Student: The DIX domain of human dishevelled homolog DVL-1 has a surface where greasy side chains lie among charged and polar ones. How can an antibody Fv cover such a surface without leaving polar groups cut off from water and short of partners?

The target sequence is: MAETKIIYHMDEEETPYLVKLPVAPERVTLADFKNVLSNRPVHAYKFFFKSMDQDFGVVKEEIFDDNAKLPCFNGRVVSWLVLAE

The starting binder is: VH: QVQLVQSGAEVKKPGASVKVSCKASGYTDDDGASHWVRQAPGQGLEWMGYILLGNGETKYHQNFKDRVTMTRDTSISTAYMELSRLRSDDTAVYYCARIAEDSYESVTFEYWGQGTTVTVSS VL: DIVMSQSPSSLSASVGDRVTITCKSSQSVYDSFFGKNLLAWYQQKPGKSPKLLIYWASTRASGVPDRFSGSGSGTDFTLTISSLQPEDFATYYCQQDYGRLTFGQGTKLEIK

Tutor: We can follow that replacement by replacement. Every structure and change in binding here is computed, not measured in a laboratory. Binder residues are marked heavy or light, and numbering runs sequentially along each chain rather than by an antibody scheme. Each step builds on the working design, the best so far. The starting binder has no reliable placement on the target, so its residues have no contacts we can trust.

Student: What verdict would you give heavy Tyr104Asp/Glu105Asp in CDR-H3, with light Asp31Ser in CDR-L1?

Tutor: Neutral; predicted binding stays poor. Making the heavy loop more acidic while removing a light-chain charge yields no dependable pose, so we keep the start.

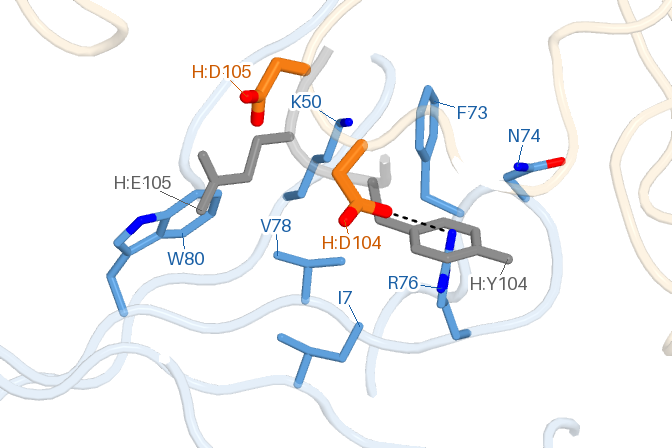
Heavy Tyr104Asp/Glu105Asp, with old side chains in gray, new ones in orange, and target residues including Lys50, Arg76 and Trp80 in blue. Here and below, any dashes link polar atoms that lie close in one sampled model; a bond that most other predictions lack is treated as absent in the text.

Student: Choose a label for heavy Leu52Asn/Asn55Asp/Tyr104Glu, spanning CDR-H2 and CDR-H3: beneficial, detrimental or neutral.

Tutor: Neutral, by prediction. Both loops become more polar, but the binder's placement remains uncertain and nothing is kept.

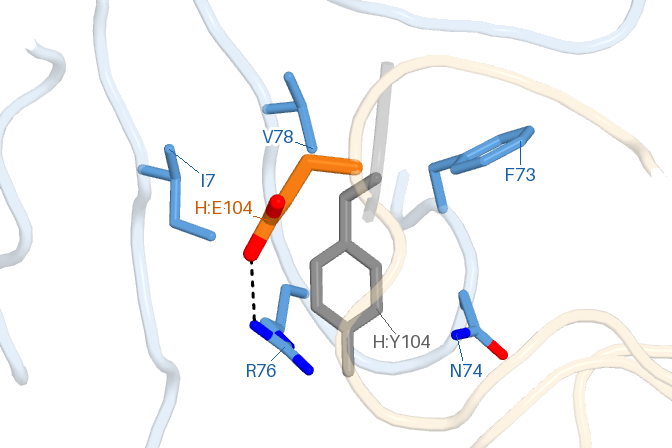
Heavy Tyr104Glu with target Ile7, Phe73, Asn74, Arg76 and Val78.

Student: What happens to binding with just heavy Tyr104Glu and light Asp31Ser?

Tutor: It is expected to stay just as poor. Adding an acid to one loop and taking one from another establishes no clear interface.

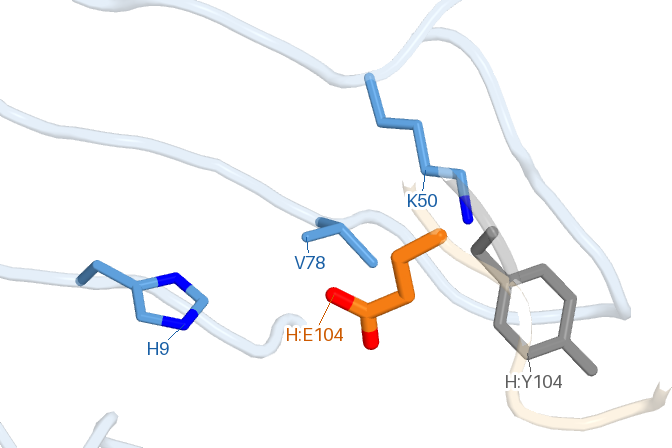
Heavy Tyr104Glu with target His9, Lys50 and Val78, the old binder overlaid on the new pose.

Student: Is heavy Leu52Ala/Glu57Gln, in CDR-H2, expected to let the binder engage more strongly?

Tutor: No, about as weakly in the prediction. Trimming the leucine and neutralizing the glutamate leave the pose unresolved.

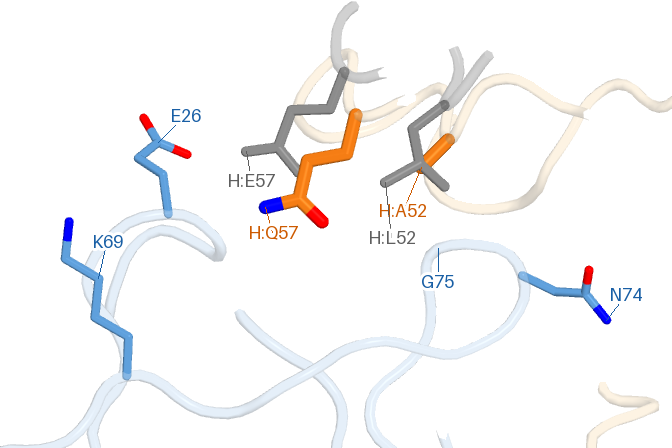
Heavy Leu52Ala/Glu57Gln with target Glu26, Lys69, Asn74 and Gly75.

Student: How would you judge heavy Tyr104Trp/Val107Tyr in CDR-H3?

Tutor: Neutral; computed binding is flat. Larger aromatic side chains offer more surface to bury, yet no convincing placement emerges.

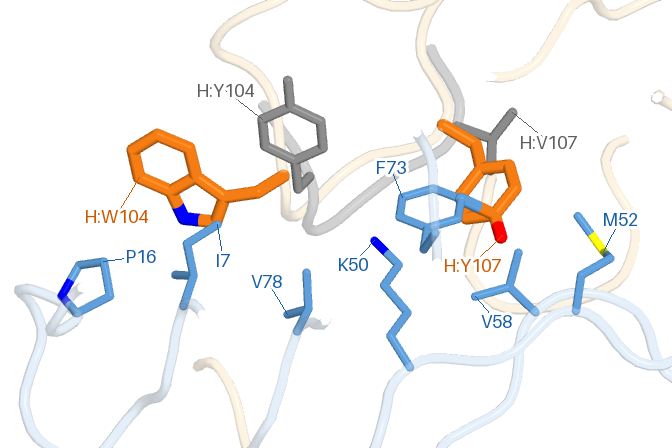
Heavy Tyr104Trp/Val107Tyr with target residues including Ile7, Met52 and Phe73.

Student: Which label fits heavy Ala33Ser/Tyr104Phe with light Gly99Leu, which brings in CDR-H1 and CDR-L3?

Tutor: Neutral. With a hydroxyl added, another removed and a glycine made bulky, the modelled complex is as doubtful as before.

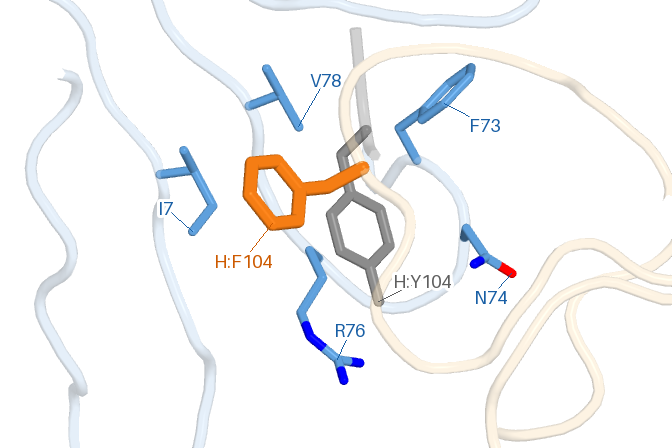
Heavy Tyr104Phe with target Ile7, Phe73, Asn74, Arg76 and Val78.

Student: What becomes of binding with heavy Asp31Glu/Leu52Asn and light Gly99Phe?

Tutor: It is predicted to stay level. A longer acid in CDR-H1, an amide in CDR-H2 and a ring in CDR-L3 still do not settle the binder.

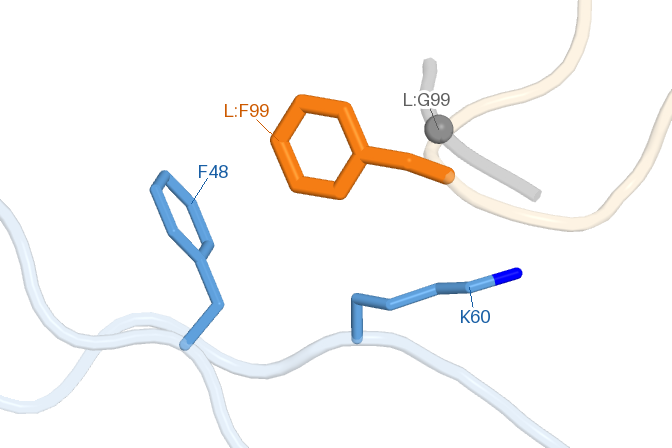
Light Gly99Phe with target Phe48 and Lys60, the old binder overlaid on the new pose.

Student: Will heavy Tyr104Glu with light Gly99Ser give a stronger modelled hold?

Tutor: No, the expected hold is equally weak. Without a trustworthy pose, contacts cannot tell us why.

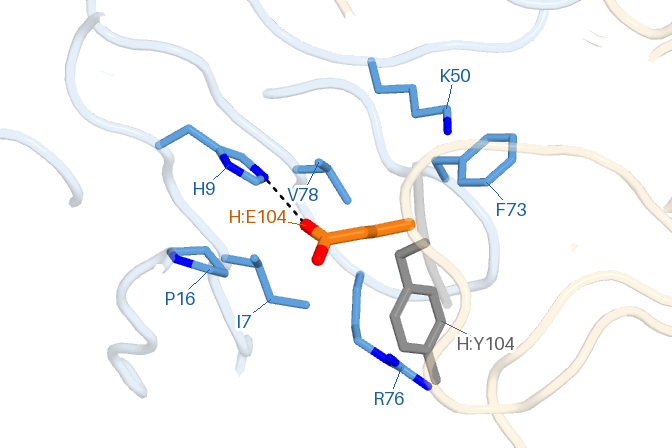
Heavy Tyr104Glu with target residues including His9, Lys50 and Arg76.

Student: What is your verdict on heavy Ile99Leu in CDR-H3 with light Asp97Thr in CDR-L3?

Tutor: Neutral; predicted binding remains poor and the placement unclear. The starting sequence is still the working design.

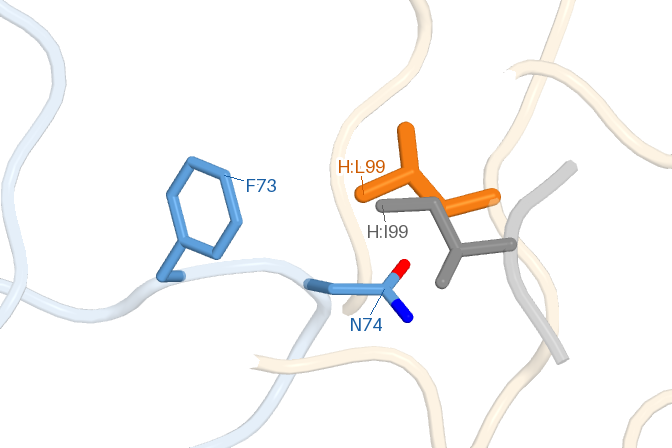
Heavy Ile99Leu with target Phe73 and Asn74.

Student: How would you label heavy Ile99Thr in CDR-H3 with light Phe34Glu in CDR-L1?

Tutor: Beneficial, with a large predicted gain. A defined pose appears, in which heavy Thr99 hydrogen-bonds to target Asn74. Light Glu34 forms salt bridges with target Lys50 and Lys60 and rests against Lys60 and Trp80.

A carboxylate can pair with those lysines in a way phenylalanine cannot, which plausibly fixes the binder's orientation. Threonine keeps isoleucine's branched shape while adding a hydroxyl. The replacements arrive together, so neither gets sole credit, and both enter the working design.

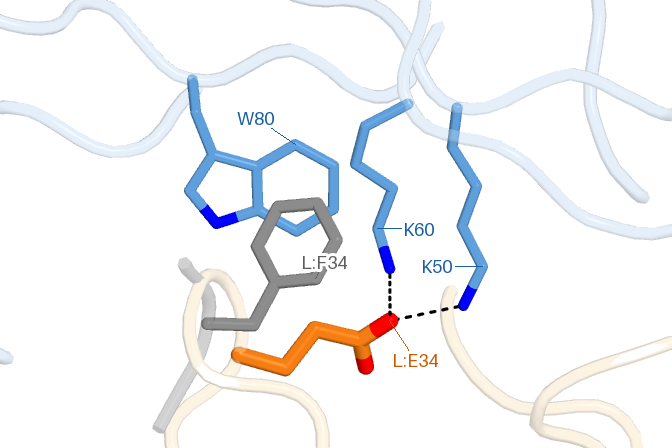
Light Phe34Glu with target Lys50, Lys60 and Trp80.

Student: What happens with light Asp31Ser/Asp97Thr/Gly99Lys? Light Asp31 has a salt bridge to target Lys60, light Asp97 grazes target Val58, and light Gly99 brushes target Gly57 and Val58.

Tutor: Predicted binding deteriorates sharply, and the pose becomes unreliable again. Removing acids and adding a lysine may work against the target's positive patch, though this step cannot separate the three replacements. None is kept.

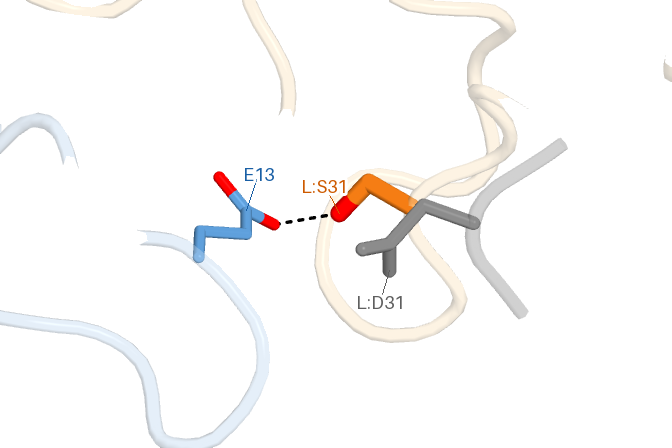
Light Asp31Ser with target Glu13, the old binder overlaid on the new pose.

Student: Will heavy Ser103Asp/Glu105Tyr with light Gly35Lys strengthen the computed engagement? In CDR-H3, Ser103 only skims target Asn74, while Glu105 hydrogen-bonds to target His9, lies against His9 and Val78, and has a backbone hydrogen bond to Lys50. Light Gly35, in CDR-L1, has no consistent partner.

Tutor: Yes, the binder is predicted to engage more strongly. Heavy Tyr105 preserves the glutamate's contacts and also reaches target Trp80. Heavy Asp103 makes a backbone hydrogen bond to target Arg76, and light Lys35 forms a salt bridge with target Glu12. Meanwhile, heavy Asp31 loses its salt bridge to target Lys5, and light Arg100 its hydrogen bond to the backbone of target Gln54.

Tyrosine may suit this spot because it can hydrogen-bond while covering nonpolar surface, but the gain belongs to the group. All three are carried forward.

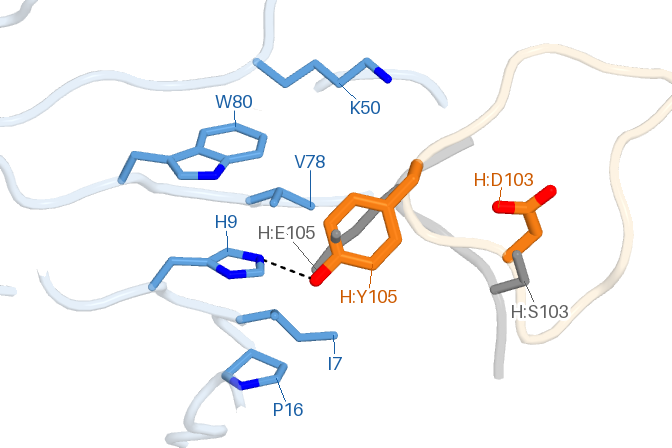
Heavy Ser103Asp/Glu105Tyr with target residues including His9, Val78 and Trp80.

Student: What verdict goes to heavy Thr99Met/Tyr105Glu? The threonine hydrogen-bonds to target Asn74, and the tyrosine has the contacts you just described.

Tutor: Probably unfavourable; computed binding seems to fall, though with some doubt. Heavy Met99 leans on target Phe73 and Asn74 without the hydrogen bond, and heavy Glu105 retains only the backbone bond to target Lys50. Other contacts rearrange, with heavy Asp102 taking over from heavy Asp29 in pairing with target Arg76. Losing the ring's packing or the threonine's hydroxyl could each be responsible. The working design stands.

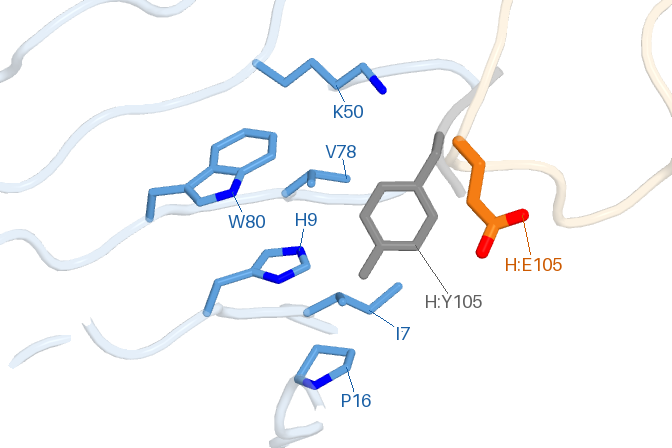
Heavy Tyr105Glu with target residues including His9, Lys50, Val78 and Trp80.

Student: Which label goes to heavy Leu52Asn alone? This CDR-H2 leucine sits against target Asn74.

Tutor: Beneficial, according to the prediction, and it is kept. Heavy Asn52 makes no lasting target contact itself, but heavy Asp103 gains a backbone hydrogen bond to target Asn74, and heavy Tyr104 a hydrogen bond to target Arg76.

Taking a greasy side chain away from that polar target loop may let CDR-H3 fit it better. The same replacement brings no predicted benefit in the earlier combinations, so its value may depend on an established pose or on the replacements that accompany it.

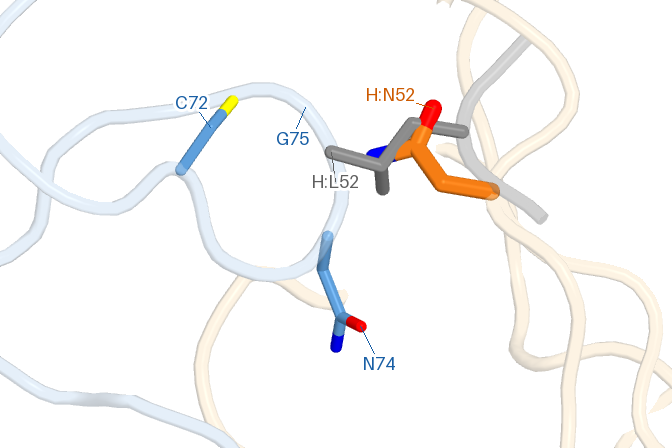
Heavy Leu52Asn with target Cys72, Asn74 and Gly75.

Student: What happens when the binder carries light Glu34Tyr? The glutamate pairs with target Lys50 and Lys60 and presses against Lys60 and Trp80.

Tutor: Modelled binding deteriorates greatly. Light Tyr34 hydrogen-bonds to target Lys50 and lies against Lys50 and Trp80, but the salt bridges vanish and the pose shifts. The hydrogen bonds just gained by heavy Asp103 and Tyr104 go, and heavy Asp29 comes close to the like charge of target Glu3.

Since this replacement is made alone, it suggests that the negative charge helps hold the whole pose, and that a neutral hydrogen bond is no substitute. The glutamate stays.

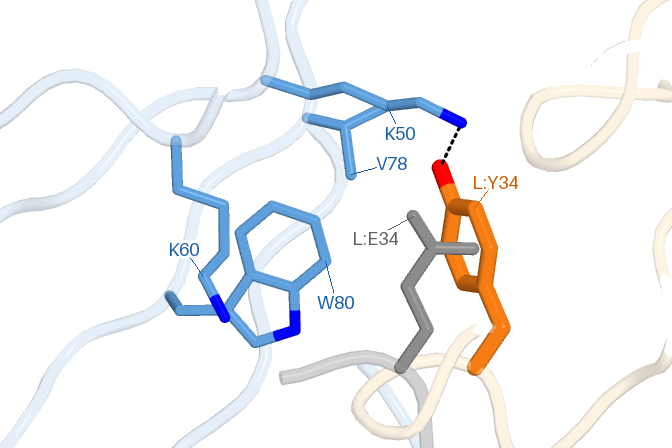
Light Glu34Tyr with target Lys50, Lys60, Val78 and Trp80.

Student: Is the design carrying heavy Val107Ile with light Phe33Tyr/Gly99Asn predicted to bind more strongly? Heavy Val107 touches target Phe73. Light Phe33, in CDR-L1, nestles against target Phe48, Lys60 and Trp80, with a backbone hydrogen bond to Trp80. Light Gly99 now bonds backbone to backbone with target Val58.

Tutor: No, less strongly in the prediction. Heavy Ile107 still meets target Phe73, but light Tyr33 loses target Phe48 and the backbone bond to Trp80. Light Asn99 merely brushes target Phe56, Gly57 and Val58, and neighbouring light Arg100 loses its backbone pairing with target Phe56. A new salt bridge from heavy Lys65 to target Asp55 does not make up the difference.

The added hydroxyl may fit the aromatic patch badly, or glycine may allow a backbone shape that asparagine disturbs. We cannot tell which matters, and all three are dropped.

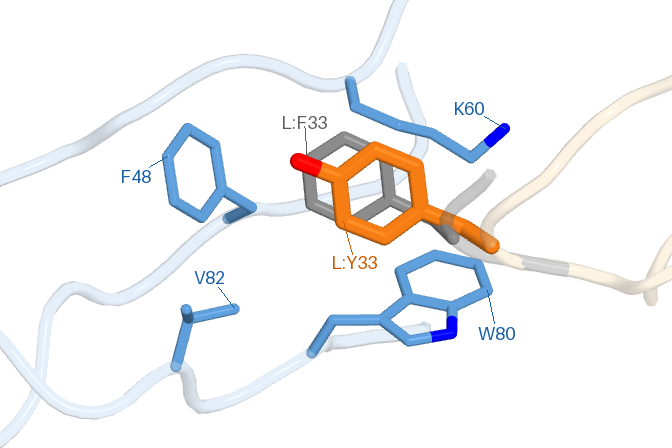
Light Phe33Tyr with target Phe48, Lys60, Trp80 and Val82.

Student: How would you judge heavy Lys59Ser? That CDR-H2 lysine lies along target Met52 and Gln54.

Tutor: Neutral; expected binding is about flat. Heavy Ser59 hydrogen-bonds to the backbone of target Asp53, while heavy Tyr60 loses its backbone bond to target Gln54. The gain and losses may roughly cancel, and the working design keeps its lysine.

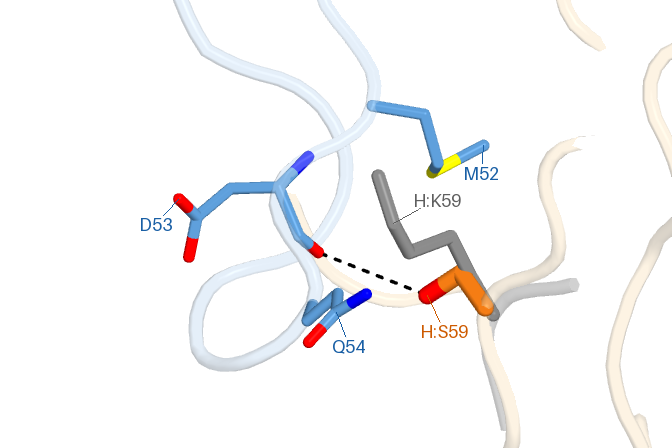
Heavy Lys59Ser with target Met52, Asp53 and Gln54.

Student: Is light Asp97Ile beneficial, detrimental or neutral? This CDR-L3 aspartate makes only glancing contact with target Val58.

Tutor: Detrimental, with a large predicted loss, so it is not kept. Light Ile97 touches target Val58 just as faintly, so its direct contacts do not explain the result. Elsewhere, heavy Tyr50 parts from target Met52, and heavy Lys59 and Tyr60 lose contacts with target Gln54. Heavy Ala33 and His35 gain contacts with target Asn74, and heavy Asp31 with target Arg76. The aspartate may support the arrangement of the binder's own loops, but that is an inference.

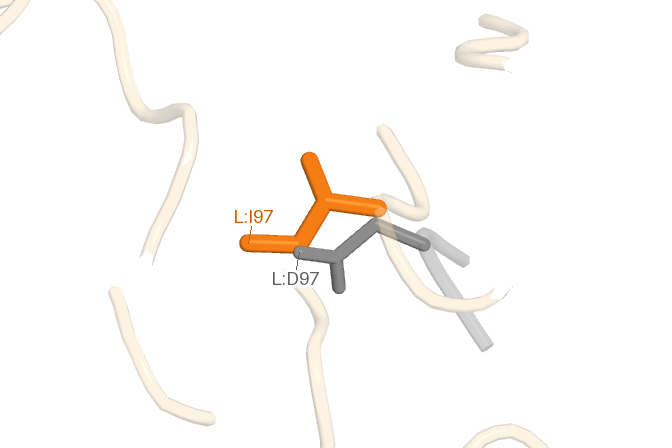
Light Asp97Ile, with no target residue near enough to be drawn.

Student: Which design comes out best overall?

Tutor: The one carrying heavy Leu52Asn/Ile99Thr/Ser103Asp/Glu105Tyr and light Phe34Glu/Gly35Lys. It has a confidently modelled interface and is predicted to bind far better than the start.

Its sequence is: VH: QVQLVQSGAEVKKPGASVKVSCKASGYTDDDGASHWVRQAPGQGLEWMGYINLGNGETKYHQNFKDRVTMTRDTSISTAYMELSRLRSDDTAVYYCARTAEDDYYSVTFEYWGQGTTVTVSS VL: DIVMSQSPSSLSASVGDRVTITCKSSQSVYDSFEKKNLLAWYQQKPGKSPKLLIYWASTRASGVPDRFSGSGSGTDFTLTISSLQPEDFATYYCQQDYGRLTFGQGTKLEIK

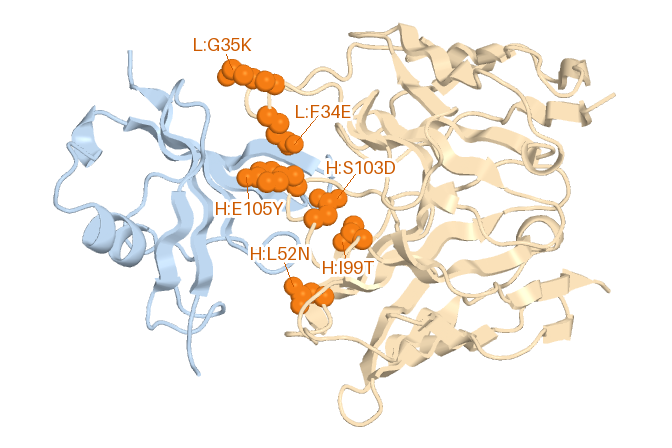
The whole final complex, with the target in pale blue, the binder in pale orange and side chains that differ from the start as orange spheres.

Student: So what does this target want from a binder?

Tutor: The predictions favour acids facing its lysines, with aromatic rings close by. Light Glu34 pairs with target Lys50 and Lys60, and light Asp31 also engages Lys60. Light Phe33 covers target Phe48 and Trp80, while heavy Tyr105 spans target His9, Val78 and Trp80. Heavy Tyr104 meets target Ile7 and Arg76, heavy Val107 meets target Phe73, and heavy Tyr50 meets target Met52.

Around target Asn74, they favour modest polar side chains: asparagine over leucine at heavy 52 and, less certainly, threonine at heavy 99. Backbone hydrogen bonds run from heavy Asp103 and Ser106 to that target asparagine, and from light Gly99 and Arg100 to target Val58 and Phe56 respectively, so loop shape is likely worth preserving. Heavy 59 accepts either lysine or serine.

They argue most clearly against trading light Glu34 for a neutral ring or light Asp97 for a hydrophobic residue like isoleucine, even though that aspartate hardly reaches the target. Combined replacements also suggest caution at light Asp31, Phe33 and Gly99. Whether any of these designs really binds remains for experiment to show.